# Designing a minibinder against a Bacillus DUF3994 protein

The surface covered by the binder was largely helical, with hydrophobic side chains bordered by charged and polar ones, and a stretch of loop from the target's N-terminus nearby. It belonged to a DUF3994 domain-containing protein from Bacillus. The binder, 70 residues long, approached it with its second and third helices.

Target sequence: MKSKKLITLAIPVMLLGGCAMTQGSPKIEESSKAKATEQDKKSTSLKDNEKDIQRIRVLEEDYLQYMLDMEKDLVKRLIFNKDSIKYCQKGSKSREEVLVSIKDYMKVLDKIESIDAPSKYKEDHKEVLKAVSKYRESFEEVEKVFKKTDFSMEADKEVLEKADSKLSEGNRIWIPVFEKLKNESK

Starting binder: RLERVRKQLEELLEKAKKSGGPLFDVIAKMIEDILEEMDEEDDDDNEDDYWYYLFILISLRRMFEFAERR

Predicted starting complex, target first:
Amino acid sequence: MKSKKLITLAIPVMLLGGCAMTQGSPKIEESSKAKATEQDKKSTSLKDNEKDIQRIRVLEEDYLQYMLDMEKDLVKRLIFNKDSIKYCQKGSKSREEVLVSIKDYMKVLDKIESIDAPSKYKEDHKEVLKAVSKYRESFEEVEKVFKKTDFSMEADKEVLEKADSKLSEGNRIWIPVFEKLKNESK
Amino acid sequence: RLERVRKQLEELLEKAKKSGGPLFDVIAKMIEDILEEMDEEDDDDNEDDYWYYLFILISLRRMFEFAERR
Repeated sequence: MKSKKLITLAIPVMLLGGCAMTQGSPKIEESSKAKATEQDKKSTSLKDNEKDIQRIRVLEEDYLQYMLDMEKDLVKRLIFNKDSIKYCQKGSKSREEVLVSIKDYMKVLDKIESIDAPSKYKEDHKEVLKAVSKYRESFEEVEKVFKKTDFSMEADKEVLEKADSKLSEGNRIWIPVFEKLKNESK
Repeated sequence: RLERVRKQLEELLEKAKKSGGPLFDVIAKMIEDILEEMDEEDDDDNEDDYWYYLFILISLRRMFEFAERR
């Protein structure tokens, strides 16, 4: 299929339907956007500090299993987000519900980033973190679409296609490194 | 390529249905939802779709193996 992500390319139907119902006060939201942007920067800084404090030390014998549990959570959140977008486009889920699904996915990424890998796996974990960075970039693009109060079918399509490309970049790193991890743990 | 991923998802779905129970029912539902998404159109030239569905397949297969051990 040339439309690489039919799940995301059905976007034009997500317009004013159920997705837009919660956007009743655009003027206040515009002012909040400026402050929210500054707050997002401070939030990100605080998260980095909190993440350093809550590092999760994982023993060598536990690392593969722990990472497989992370993969399990990640795929569940990915599928849930795709479903949430689909239902938002059909009008049965709100844009806020999609944003919650994005934040839930991002929390799994945060947890992976907080892992203190044992020395045997530190190089592989660095590769995992490269994939995580791509996944974060992808979901940040999806987030831009669902935070907007104005809708542009052409611009939103391009952003979601960019998000899918970033996701694919992450998968091209994640899949081989997890296969390598599985082999090394035997 | 994408057709091979689809066939492997269908095989995994059959295994999950035969196993039964809450964990395997969750896996089966996830596979059914993915197969429905794939049914809309097949495009073998799309690398992003291939890597997306390959990731889904590999991850769900590992979830299935986990459920078997529990």

All structures and binding outcomes described here were predicted by computation, and none was measured. Each step edited the current lead, initially the starting binder, and was judged against it. Edits always refer to binder residues.

## The polar edge of helix 2

Step 1 made the edit D33S. The aspartate in helix 2 had sat close to the target's D83, placing like charges together. The predicted call was enhanced binding. Serine formed a hydrogen bond to D83, and the binder's L60 gained contact with the target's V75. Exchanging a repulsion for a hydrogen bond probably explained the gain, and this design became the current lead.

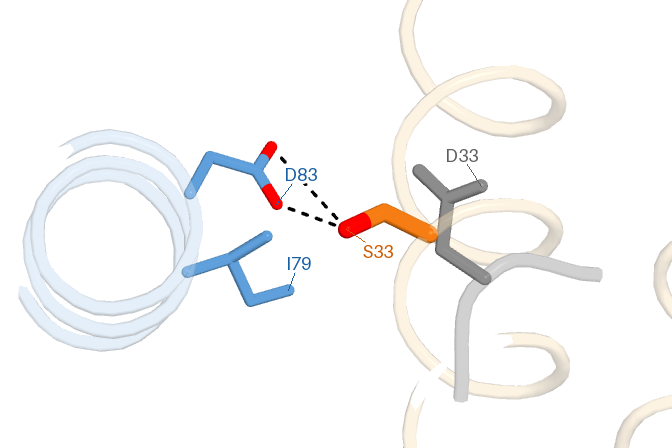
D33S beside the target's I79 and D83, with the old side chain gray, the new one orange and target residues blue. Throughout, dashed lines are the polar contacts of just the one model drawn; only those that persist from model to model count as bonds in the text.

## Helix 3 and the neighboring rim

Step 2 combined I56L and I58V in helix 3, where I56 had rested against the target's L78 and I58 against its I175. The predicted outcome for engagement of the target was essentially no change. The pose shifted, with L56 meeting the target's I79 and V58 still reaching I175, while other contacts came and went. Both side chains remained aliphatic, which may explain the tolerance. Neither edit was kept.

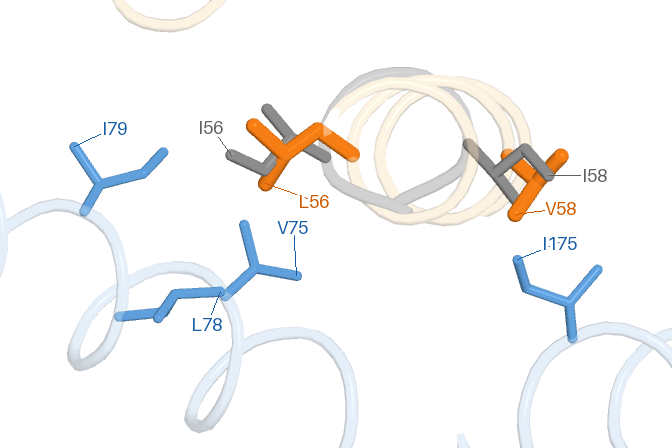
I56L and I58V with the target's V75, L78, I79 and I175.

Step 3 introduced F55E. The phenylalanine, in the middle of helix 3, had nestled among the target's V75, L78, N171, W174 and I175. What the edit produced was far weaker predicted binding, and the variant could not be placed on the target with confidence. Glutamate presumably both removed the ring's packing and brought a charge into a mostly nonpolar pocket. The lead kept F55.

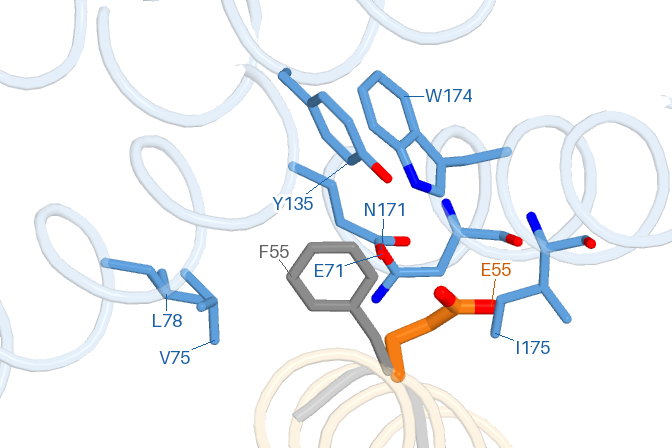
F55E, laid onto the earlier design's pose, among target residues including V75, L78, N171, W174 and I175.

Step 4 examined E40D in helix 2, whose glutamate had formed a salt bridge with the target's K86. Binding was predicted to stay about the same. The shorter aspartate gave up that bridge and only grazed the target's K4, suggesting that this peripheral pairing contributed little. The lead was unchanged.

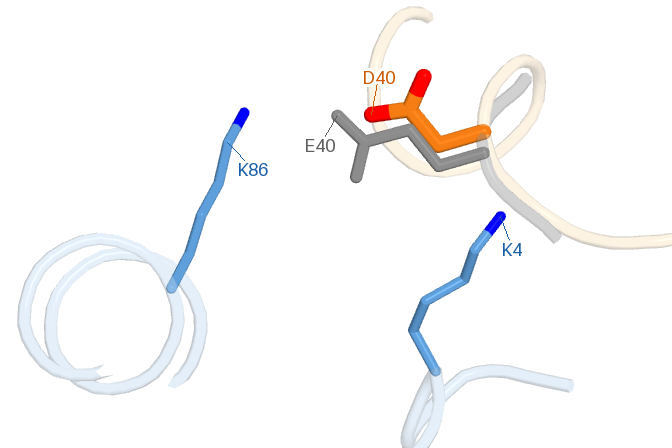
E40D near the target's K4 and K86.

Step 5 tested F55Y, adding a hydroxyl to the ring lodged among the target's V75, L78, N171, W174 and I175. The modelled outcome was a large loss. Tyrosine touched the same residues, and the binder's D48 even gained a backbone hydrogen bond with the target's S168, so contacts alone did not explain the result. Taken with F55E, it suggested a pocket that accommodated polar groups poorly. The edit was dropped.

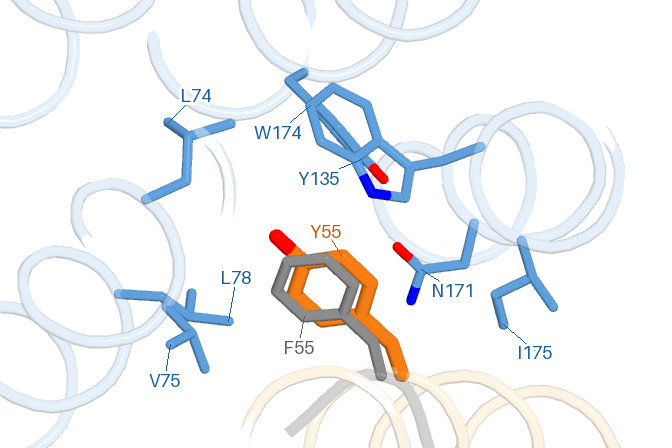
F55Y surrounded by target residues including V75, L78, Y135, N171, W174 and I175.

Step 6 made I56D, replacing the isoleucine that lay against the target's L78. This produced much weaker predicted binding, with no reliable placement of the binder. Since leucine had been tolerated here in step 2, the likely problem was a charged group facing a hydrophobic surface, where it would shed water without compensation. The lead retained I56.

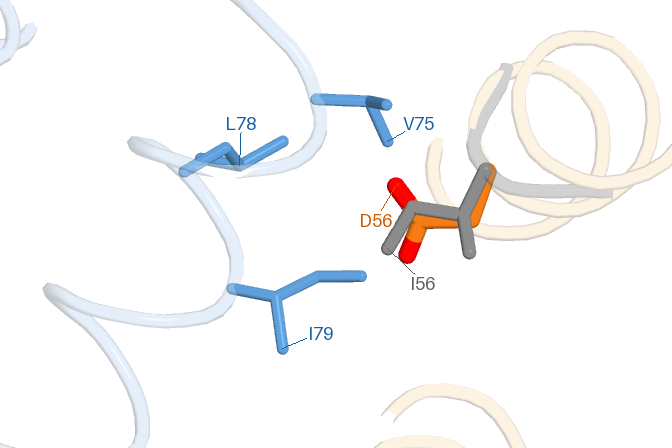
I56D, superimposed on the earlier design's pose, near the target's V75, L78 and I79.

## The end of helix 2 and the following loop

Step 7 looked at E37D. This helix 2 glutamate had only brushed the target's K82. The prediction was for enhanced binding. Aspartate settled against K82 and formed salt bridges with both it and the target's K86. The charge was unchanged, so the shorter side chain probably held its carboxylate in a better position between the lysines. E37D joined D33S in the current lead.

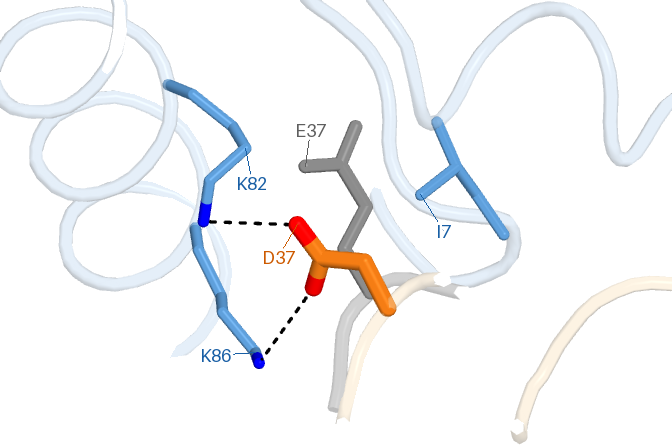
E37D with the target's I7, K82 and K86.

Step 8 introduced D42N in the loop after helix 2, where aspartate had made glancing contact with the target's K2. The computed outcome for engagement was no real change. Asparagine found no lasting partner, and a charge so loosely involved had apparently been dispensable. The edit was not carried forward.

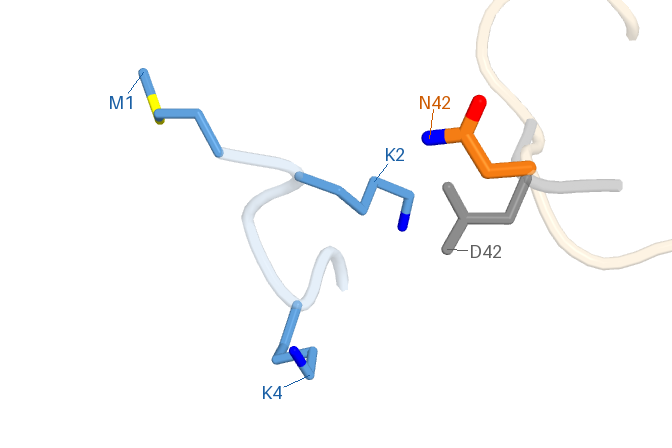
D42N near the target's M1, K2 and K4.

## Along helix 3

Step 9 paired W51G with Y52A, early in helix 3. W51 had lain against the target's N171, R172 and I175, with a backbone hydrogen bond to N171, while Y52 had touched the target's L78 and L167. Together the edits produced far weaker predicted binding. The pose moved: both new residues made backbone hydrogen bonds with the target's D164, G51 kept its bond to N171, and A52 still reached L78, but the binder's D37 lost its bridge to the target's K82. Lost aromatic bulk and glycine's poor helix propensity were plausible causes, although the edits' effects could not be separated. Both were discarded.

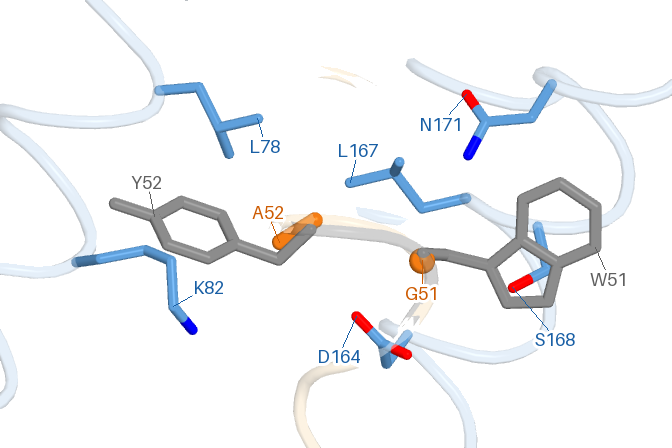
W51G and Y52A, with the old binder laid onto the new pose, near the target's L78, K82, D164, L167, S168 and N171.

Step 10 combined D49Y and R62N. D49, near the start of helix 3, had skimmed the target's K5. Farther along, R62 had formed salt bridges with the target's E71 and E179 but also lay near its positively charged K182. The predicted call was about equal binding. Y49 met the target's L6, while N62 touched its L68 and hydrogen-bonded to E71 and K182. New contacts and relief of repulsion may have offset the lost bridges. The lead stayed as it was.

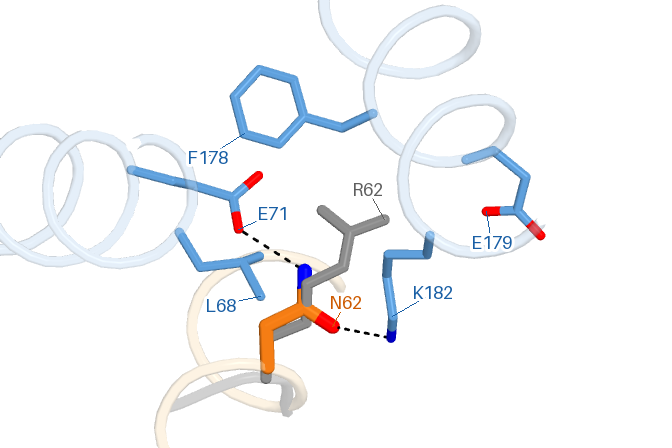
R62N with the target's L68, E71, F178, E179 and K182.

Step 11 joined D49V to L60Y. D49 had only lightly met the target's K5, whereas L60 had rested on its V75 and I79. The predicted outcome for engagement was a loss. V49 had no steady partner, and Y60 kept the leucine's contacts, but the binder's M30, S33 and E36 lost theirs with the target's K76, D83 and K86, respectively. The larger ring might have displaced helix 2, though the valine could also have contributed. Neither edit was adopted.

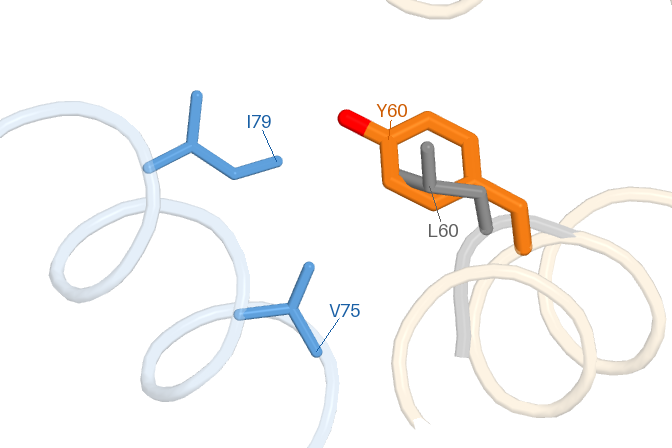
L60Y against the target's V75 and I79.

## Where helices 2 and 3 meet the target

Step 12 made D37N, altering the aspartate that bridged the target's K82 and K86. What this produced was weaker predicted binding. Asparagine managed a hydrogen bond to K86, but the salt bridges were gone. Because the two residues are similar in size, this result and step 7 suggested that the site needed both a negative charge and a short reach. D37 remained in the lead.

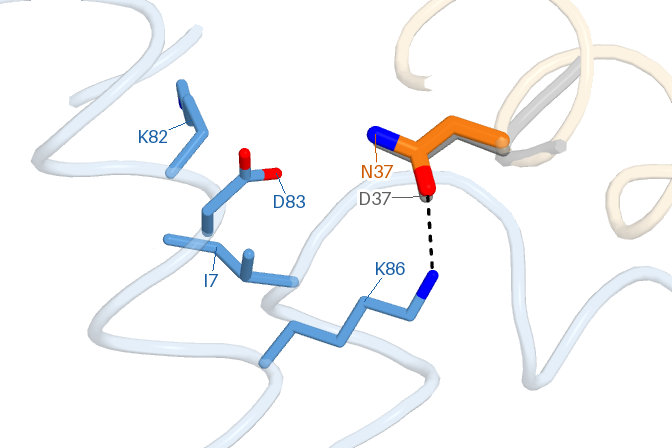
D37N with the target's I7, K82, D83 and K86.

Step 13 examined L60M, at the leucine seated against the target's V75 and I79. The edit was predicted to reduce binding. Methionine merely grazed I79, and the binder's I56 lost contact with the target's L78. Hydrophobicity alone seemed insufficient: leucine's compact, branched shape probably fitted better than either a flexible chain or the ring tried in step 11. L60 was retained.

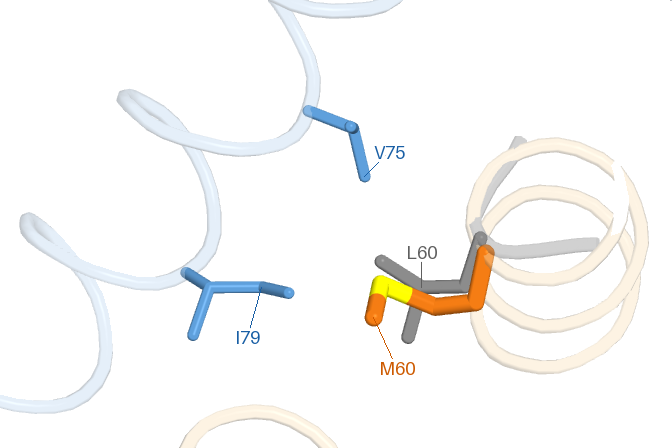
L60M beside the target's V75 and I79.

Step 14 introduced M30E in helix 2, where methionine had lain across the target's K76 and I79. The computed outcome was a large loss of engagement. Glutamate kept only faint contact with I79, and the binder's S33, E36 and D37 lost interactions with the target's D83, K86 and K82, respectively. A nearby lysine might seem to invite an acid, but methionine probably served as a nonpolar support for this whole edge. The lead kept M30.

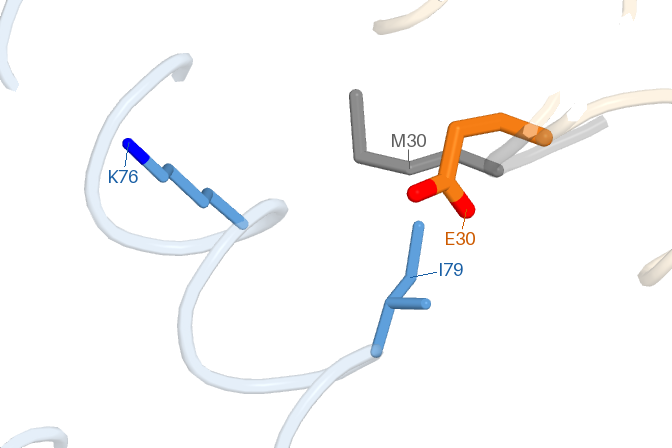
M30E near the target's K76 and I79.

Step 15 paired E47D with S59R. E47, at the start of helix 3, had marginal contact with the target's S168 and R172, while S59 had sat against its E71 and V75. The pair produced far weaker predicted binding, and no dependable pose emerged. Crowding by a long arginine in a space occupied by serine was a reasonable explanation, but E47D was never tested alone. Both edits were set aside.

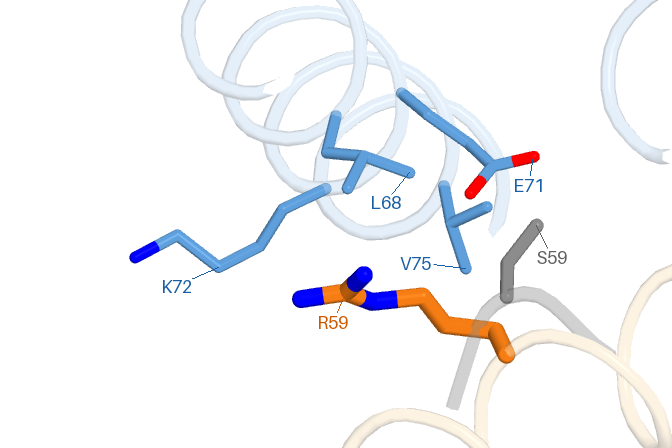
S59R with the target's L68, E71, K72 and V75.

Step 16 looked at I34G with D48Q. In helix 2, I34 had pressed against the target's I79 and K82; in helix 3, D48 had hydrogen-bonded to the target's S168. The predicted call was reduced binding. G34 made no consistent contact, and Q48 touched the target's D164, S165 and S168 without the hydrogen bond. Lost packing, a less stable helix or the missing bond could each have contributed. The lead was unchanged.

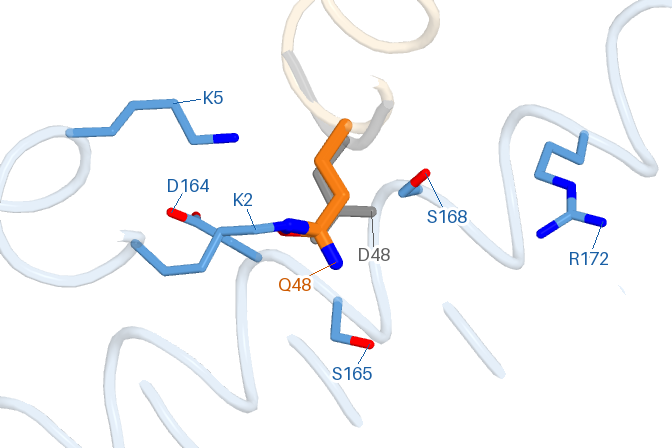
D48Q near target residues including D164, S165, S168 and R172.

## The loop and the start of helix 3

Step 17 combined E41V and Y52N. E41, in the loop, had just reached the target's T8, and Y52, in helix 3, had leaned on its L78 and L167. The predicted outcome for engagement was an improvement. V41 only brushed the target's K5. N52 lay against the target's L167 and S168 and hydrogen-bonded to its N171 and to the backbone of its D164 and S168. These bonds plausibly outweighed some packing lost elsewhere, although neither edit was isolated. The result also showed that position 52 did not require a ring. Both edits entered the current lead.

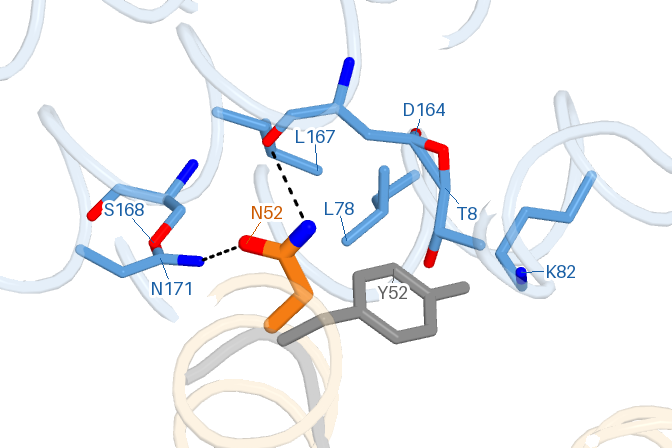
Y52N among target residues including L78, D164, L167, S168 and N171.

## The resulting interface

The best design overall carried D33S, E37D, E41V and Y52N. Its predicted binding was far better than that of the starting binder, and its interface was modelled with confidence.

Final binder: RLERVRKQLEELLEKAKKSGGPLFDVIAKMIESILEDMDEVDDDDNEDDYWNYLFILISLRRMFEFAERR

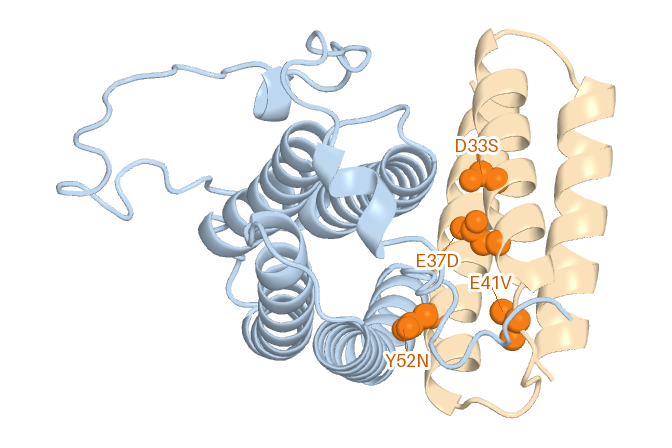
The whole final complex, with the target pale blue, the binder pale orange and side chains that differ from the start shown as orange spheres.

## What the target asks of a binder

The predictions favored a closely fitted nonpolar center over the target's V75, L78, I79, W174 and I175. On the binder, this meant phenylalanine at 55, an aliphatic residue at 56, leucine at 60 and methionine at 30. Paired edits gave less direct support for keeping I34, W51 and a small residue at 59.

Around that center, they favored short polar side chains matched to their partners: serine at 33 beside the target's D83, aspartate at 37 between its K82 and K86, and probably asparagine at 52 by its D164, S168 and N171. Binder positions 40 and 42 tolerated conservative changes.

The changes to avoid, by these predictions, were acids at binder positions 30, 33, 55 and 56, a hydroxyl on the ring at 55, loss of the charge at 37, and replacements that gave up leucine's fit at 60.